Designing a minibinder for a Bacillaceae serine phosphatase

This site on a serine phosphatase from Bacillaceae poses a mixed chemical problem. It offers a strand edge with backbone groups to satisfy, beside helices where greasy side chains sit among charged ones. A binder has to cover the first kind of side chain without leaving the second short of partners.

Target sequence: MSGDLYGYYQIDEHRYGIIILDVMGHGISSALITMSLHPLFQRQITQGLSPVKVMKELDRHLHSLFQNDEEARHYCTAIYLEIDIARQRIDYVNAGHPPALWQHDSGTQHLLHATSPPIGMFEDLVFQSSSLSYTEGGRLLLYTDGVMDPTASCYLYDLLKDHPDSPIADQKEKILTSLQHQKEAHHKSDDECFILVDVK

Starting binder, 75 residues: DPPPVFVVRRADDGTWVVEDARPSSPDSWVIKVPNPDSERERRMLRKIARSRRDLGFRVEEDPDGLSITVWDARR

Predicted complex (target, then binder):
């Protein structure tokens, strides 16, 4: 049923790429489309293409796939981050995906809001990138839409802020425990996934 | 050193699965399709294959459904 929702790649000695995506729609057709995207974004990320170019190629793929069937079109939310640990800089494109959270090691939080609409949704899109710089490090929280109720998103951000010095493994366990208590009786229609990244 | 990454997903049985992820570049990807409407899935796969001639696909029938493998045919 579910395919992998993410990719984590080494680009070169100092750069890493992380992508999370969600093909809109449910069921086996969406999973097949998601699986077909993996070879494409792996090739492009490991070749060092910029976040804008990676997203442009994924957008081109989805448009070509549904060129003659606009009524059955699938679109995709995605966020791709290029992490450069030598320059201490993260360049990203958020194509209609839930905001990622960057928490500086100091505890200060910054949201990585969408910079562009979802992939495959509109023709002739120009994707826009954004960036952040850091000095001592921080943590990223990425998630899929099904993980966070809009009101619950504040709770997870506060949970991370309350324990900024904790090892990432400890923060992972606290988030996991909180989610298990909140959702044991409820089944959501989307795959639920979150990703924690410790950037130094 | 690559940034430490933990990936947490909810499994089909409602439990949470945790992965300590490392950068990887797999040669292929496999999806299992249990009890499929195989004609609909085959139509979608053919549509994808026509749009991406640089991808390889292999479909195998298992007792539990379809096993579909995809890879980068240019590598």
């Amino acid at each position: 049923m579910s395919g992998d929702l993410y990719g984590y790649y080494q680009i070169d000695e100092h750069r890493y790429g992380i992508i999370i995506l969600d093909v809109m729609g449910h069921g086996i057709s969406s999973a097949l489309i998601t699986m077909s995207l993996h070879p494409l974004f792996q090739r492009q990320i490991t070749q060092g293409l910029s976040p804008v170019k990676v997203m442009k190629e994924l957008d081109r793929h989805l448009h070509s796939l549904f060129q003659n069937d606009e009524e059955a079109r699938h679109y995709c939310t995605a966020i791709y981050l290029e992490i450069d640990i030598a320059r201490q800089r993260i360049d990203y494109v958020n194509a209609g995906h839930p905001p990622a959270l960057w928490q500086h090691d100091s505890g200060t939080q910054h949201l990585l809001h969408a910079t562009s609409p979802p992939i495959g949704m509109f023709e002739d899109l120009v994707f826009q990138s954004s960036s952040l710089s850091y000095t001592e490090g921080g943590r990223l929280l990425l998630y899929t839409d099904g993980v966070m109720d809009p009101t619950a998103s504040c709770y997870l951000y506060d949970l991370l802020k309350d324990h900024p010095d904790s090892p990432i493994a400890d923060q992972k366990e606290k988030i996991l425990t909180s989610l298990q208590h909140q959702k044991e009786a409820h089944h959501k229609s989307d795959d639920e996934c979150f990703i924690l990244v410790d950037v130094k | 050193d690559p940034p430490p990454v933990f990936v947490v997903r909810r499994a089909d049985d409602g439990t949470w699965v945790v992965e300590d992820a490392r950068p990887s570049s797999p040669d292929s990807w496999v999806i299992k399709v249990p009890n499929p409407d195989s004609e609909r899935e085959r139509r979608m796969l053919r549509k994808i294959a026509r749009s991406r001639r640089d991808l390889g696909f292999r479909v195998e029938e298992d007792p539990d459904g379809l096993s579909i493998t995809v890879w980068d045919a240019r590598r």

Every structure and outcome here is a model's prediction, and none was measured at the bench. Mutated positions belong to the binder; residues named by letter and number belong to the target unless I say otherwise.

Mutant 1. P to A at position 3, F to W at position 6, and S to Q at position 25. The proline contacts Y8 and Y16, the phenylalanine lies against I168, A169 and K172, and the serine grazes Q42 and T46. The model finds this mutant more likely to bind, and it becomes the running best. Tryptophan keeps the same partners, alanine shifts to D198, and glutamine settles against Q42 and T46. Its longer reach may help, though no mutation is isolated.

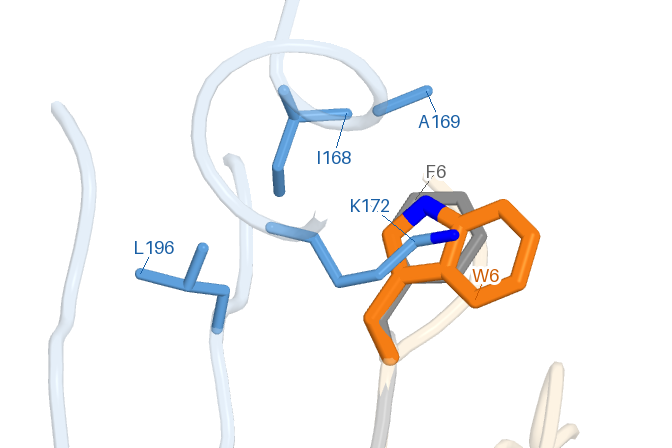
F to W at position 6 beside I168, A169 and K172, with the old side chain gray, the new one orange and target residues blue. Each close-up shows one of several predicted models, with close polar atoms joined by dashes; the text follows the consensus of the predictions, so the two can differ.

Mutant 2. R to K at position 10, E to F at position 41, and L to V at position 55. The arginine pairs with E192 and hydrogen-bonds to the K183 and H186 backbones; the glutamate bonds to the S29 backbone, the leucine to that of R43. This is a large predicted loss against the running best. Lysine keeps the salt bridge, but those hydrogen bonds disappear. Charge alone probably cannot replace arginine's branched donor group, and phenylalanine has no polar tip.

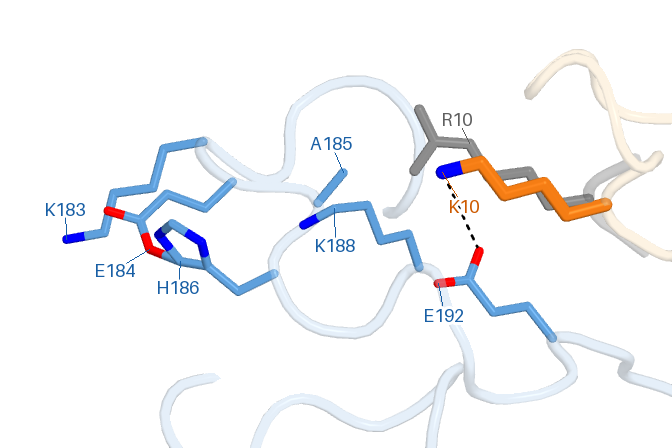
R to K at position 10, with K183, H186, K188 and E192.

Mutant 3. P to V at position 2, S to M at position 51, and G to D at position 56. The proline rests on Y16, while the serine and glycine only brush H61 and R43, respectively. Binding becomes much less likely, by the model. Valine adds Y8, I83 and V199, and methionine reaches S64 and L65, so the contacts hardly explain it. Aspartate finds no partner and might strain a loop suited to glycine.

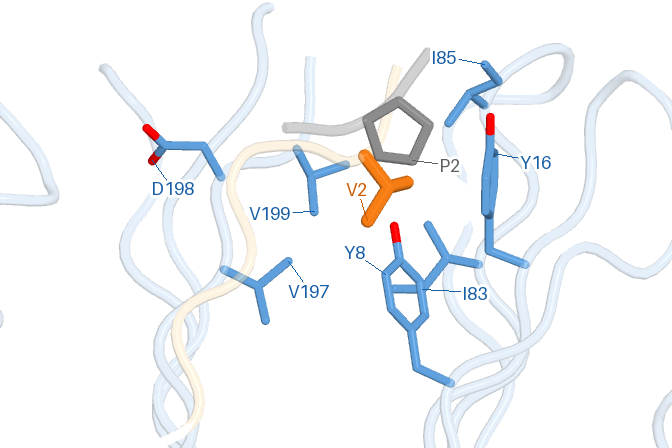
P to V at position 2, near Y8, Y16, I83 and V199.

Mutant 4. S to T at position 67, a strand position with no lasting target contact. The result is a predicted loss. Threonine is equally uninvolved, and although contacts shift elsewhere, they offer no clear explanation.

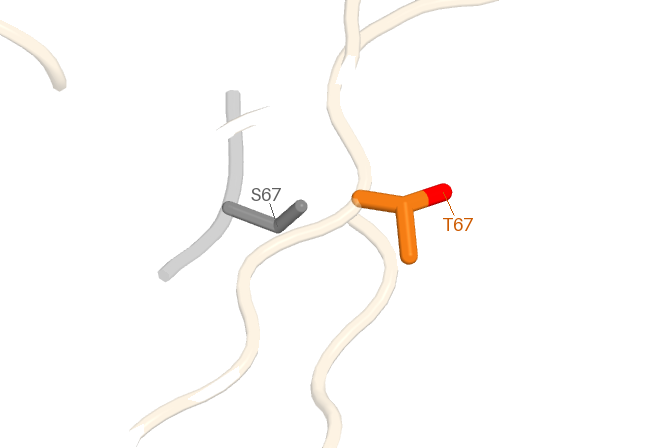
S to T at position 67, with no target residue close enough to draw.

Mutant 5. W to R at position 16, A to L at position 21, and F to K at position 57. The tryptophan spans L176, L179, Q180 and E192, the alanine skims Y6 and Y8, and the phenylalanine covers P39 and R43. A large predicted loss follows. Leucine engages both tyrosines, but arginine retains only L176, and lysine puts positive charge beside R43. Stripping aromatic cover from both patches is the likely cost.

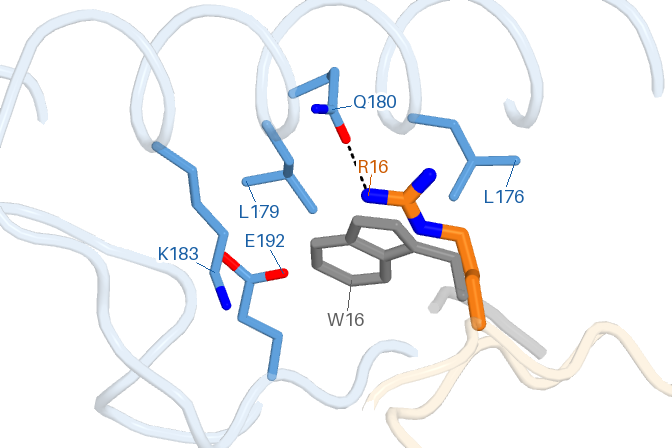
W to R at position 16, with L176, L179, Q180 and E192.

Mutant 6. V to I at position 5, R to L at position 10, A to G at position 21, and I to G at position 31. These residues meet, respectively, Y8 and V197; K183, H186, K188 and E192; Y6 and Y8, lightly; and M35. The mutant is less likely to bind, by the model. Isoleucine adds I195, but leucine forfeits arginine's polar bonds and position 31 nearly leaves M35. Either could matter, as could glycine's flexibility.

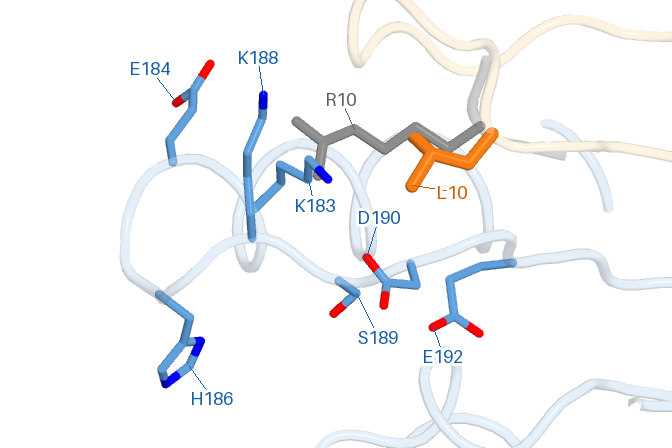
R to L at position 10, with K183, H186, K188 and E192.

Mutant 7. R to A at position 43, in the binder's helix, where the arginine makes no persistent target contact. The prediction is essentially unchanged, and the running best stays. Alanine also touches nothing, suggesting that this side chain is dispensable.

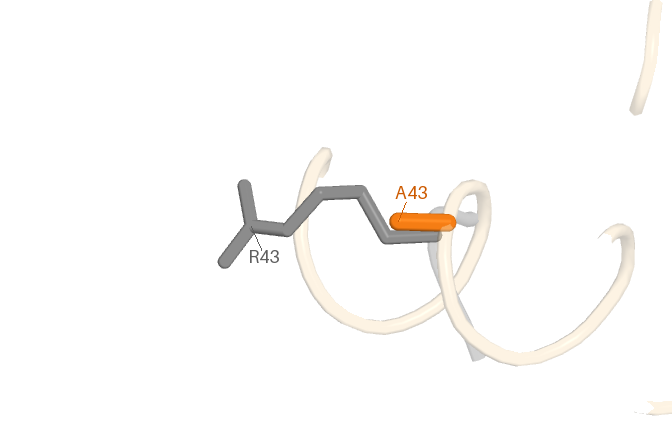
R to A at position 43, with no target residue near enough to show.

Mutant 8. D to P at position 12, R to H at position 52, and L to R at position 55. The aspartate pairs with K188; the arginine bonds to the S36 backbone and lies over P39 and L40; the leucine bonds to the R43 backbone. The model sees little difference, so none is kept. The salt bridge goes, but both hydrogen bonds survive and position 55 takes over L40, perhaps compensating.

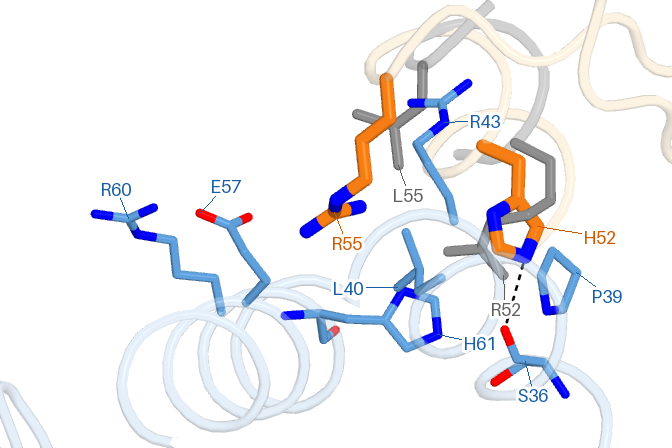
R to H at position 52 and L to R at position 55, near S36, P39, L40 and R43.

Mutant 9. V to S at position 8, P to Q at position 34, and M to E at position 44. The valine touches K172 and F194, the proline S29 and L32, and the methionine nestles among I28, L32, I33, L65 and F66. The predicted loss is large. Serine gives up K172, glutamine trades L32 for A31, and glutamate holds only I28. I suspect chiefly the charge brought to that hydrophobic cluster.

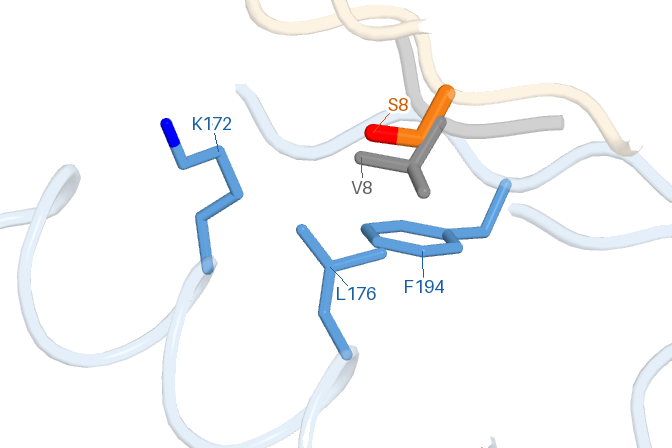
V to S at position 8, with K172, L176 and F194.

Mutant 10. W to I at position 6, where the ring lies against I168, A169 and K172 and the backbone pairs with L196. This brings a predicted gain and a new running best. Isoleucine keeps everything except A169. Its branched shape favors strands and may fit this spot more comfortably than a bulky ring.

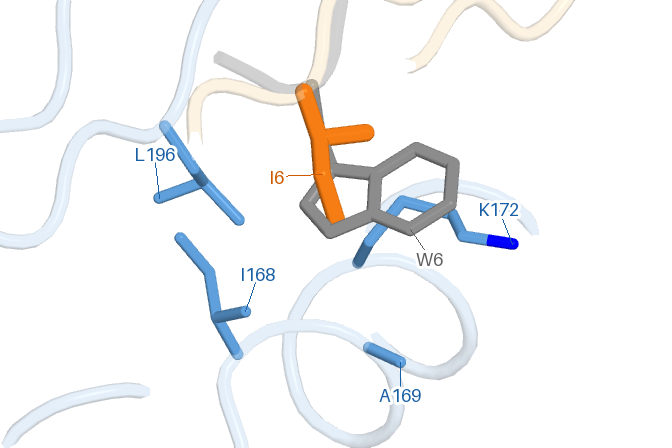
W to I at position 6, with I168, A169, K172 and L196.

Mutant 11. I to V at position 6, R to K at position 40, E to D at position 41, and K to A at position 47. The isoleucine meets I168 and K172; the arginine touches I28 and A72 and pairs with E71; the glutamate bonds to the S29 backbone, the lysine to those of S64 and L65. By the model, binding is far less likely. Valine keeps its partners, but the other replacements lose those polar bonds, plausibly for lack of reach.

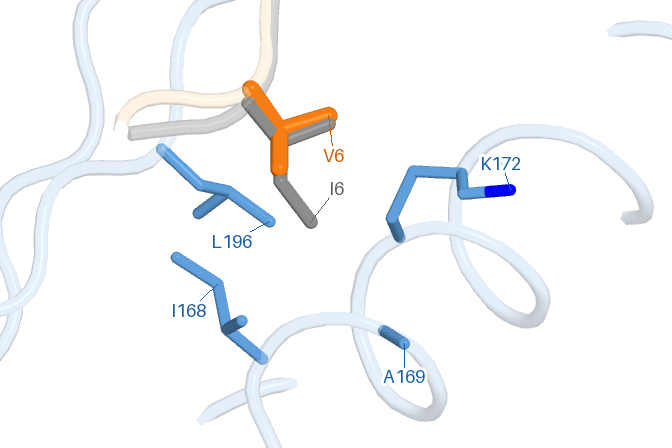
I to V at position 6, beside I168, K172 and L196.

Mutant 12. A to P at position 21, P to A at position 26, and S to T at position 28. The alanine grazes Y6 and Y8, the proline rests on and bonds to Q42, and the serine is uninvolved. The model predicts a large loss. The new proline meets Y6, alanine keeps only the bond to Q42, and threonine touches nothing. These modest changes explain little; moving prolines may distort the binder's loop.

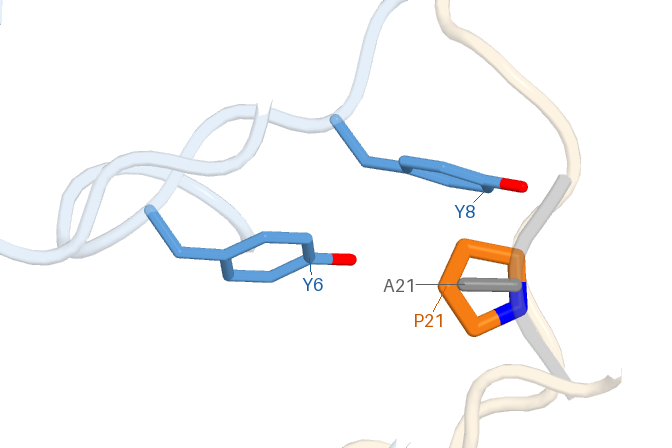
A to P at position 21, next to Y6 and Y8.

Mutant 13. I to P at position 48, L to A at position 55, and D to E at position 72. The isoleucine sits against L32, S36 and L65, while the leucine's hydrogen bond and the aspartate's salt bridge both involve R43. This mutant is much less likely to bind, and the model cannot place it reliably. Proline probably disrupts the binder's helix, though it is not tested alone.

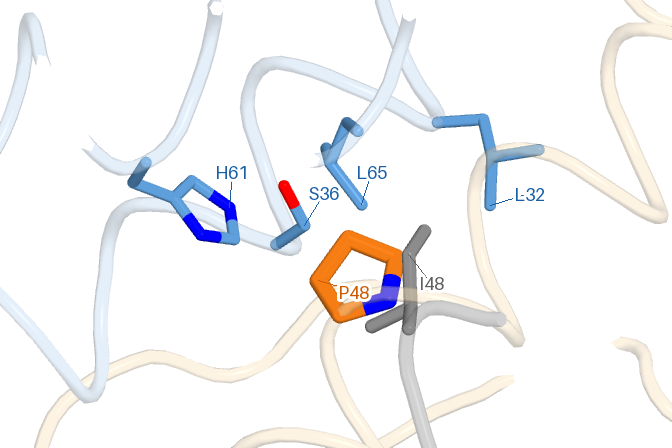
I to P at position 48, laid onto the running best's pose near L32, S36 and L65.

Mutant 14. R to A at position 40, where the arginine lies along I28 and A72 and pairs with E71. Alone, this mutation gives a large predicted loss. Alanine reaches none of them. Together with the earlier lysine, this suggests that arginine's length and charged head both count.

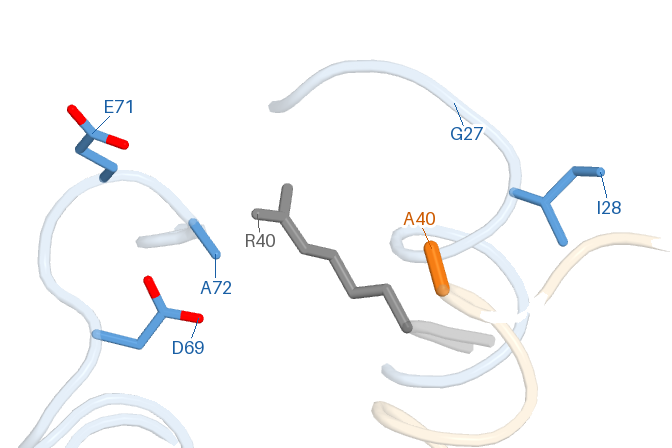
R to A at position 40, with I28, D69, E71 and A72.

Mutant 15. A to L at position 3, P to T at position 4, R to Y at position 9, and R to H at position 52. The alanine brushes D198, the proline pairs with its backbone, the first arginine touches C193, and the second bonds to S36 and H61. The mutant is more likely to bind, by the model, and becomes the running best. Leucine settles among Y8, Y16, I83, V197 and V199; threonine adds I168; tyrosine adds S2 and G3; histidine keeps the S36 bond. Filling that hydrophobic pocket is an attractive explanation, but the credit cannot be divided.

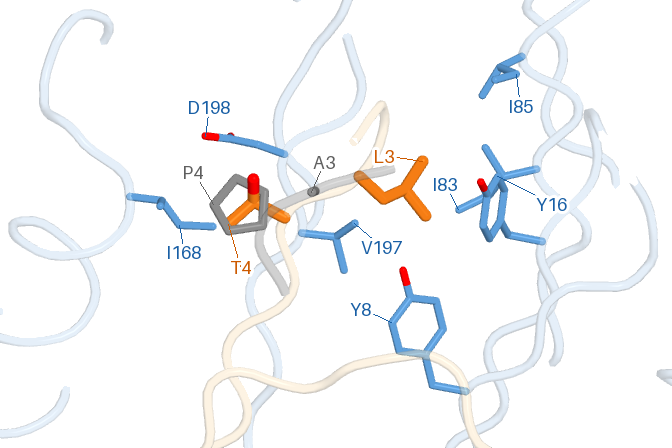
A to L at position 3 and P to T at position 4, with Y8, Y16, I83, I168 and V197.

Mutant 16. T to D at position 4, V to I at position 7, S to P at position 24, and M to F at position 44. The threonine touches I168, the valine Y6 and I195; the serine pairs backbones with Y8, and the methionine fills its hydrophobic cluster. A predicted loss results. Isoleucine keeps its partners, but aspartate drops I168, proline loses Y8, and phenylalanine exchanges L32 and I33 for D69 and A72. Proline's missing amide hydrogen and the ring's rigidity are both plausible causes.

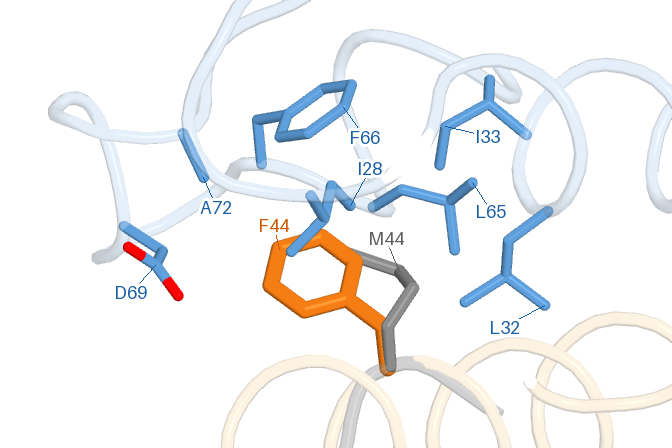
M to F at position 44, among I28, L32, I33, L65 and F66.

Mutant 17. A to L at position 11, S to R at position 24, P to K at position 34, and L to A at position 55. In order, these skim K188, pair with Y8, touch S29 and L32, and contact L40 and R43. The prediction scarcely moves, so none is carried forward. Contacts with K188, L32 and L40 fade, but the backbone bonds to Y8 and R43 persist, perhaps mattering more than these side chains.

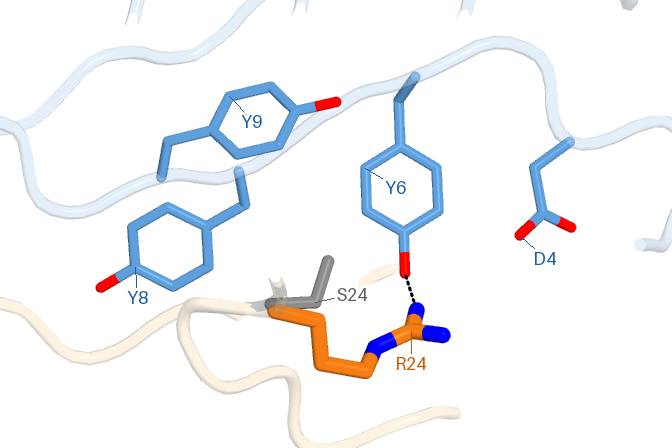
S to R at position 24, near Y6, Y8 and Y9.

The best design is mutant 15, which inherits from mutants 1 and 10 and is much more likely to bind than the start, by the model.

Final sequence: DPLTVIVVYRADDGTWVVEDARPSQPDSWVIKVPNPDSERERRMLRKIARSHRDLGFRVEEDPDGLSITVWDARR

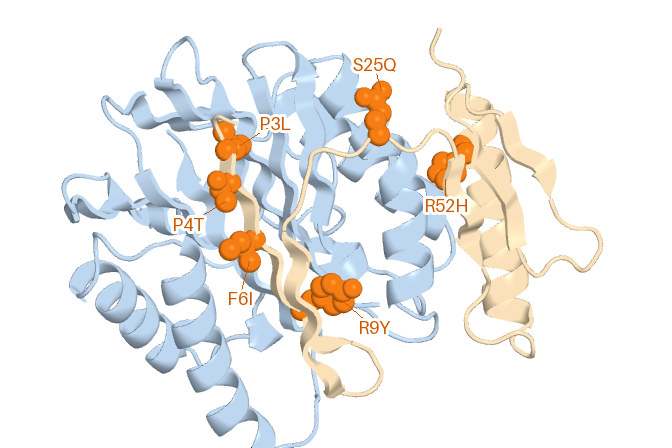
The final complex, with the target pale blue, the binder pale orange and side chains that differ from the start as orange spheres.

The predictions favor a binder strand whose positions 4, 6, 8 and 10 pair with the backbones of D198, L196, F194 and E192. Along it they favor leucine in the pocket at position 3, isoleucine over tryptophan at 6, and arginine at 10, with aromatic cover nearby at 16 and 57. On the binder's helix, they favor arginine at 40 reaching toward D69 and E71, glutamate at 41, flexible methionine at 44, lysine at 47 and isoleucine at 48. Only the preferences at 6 and 40 rest on single mutations; the others are inferred from combinations. Avoid charge in the hydrophobic patches, shortened polar side chains, and proline within the helix or where the backbone must pair.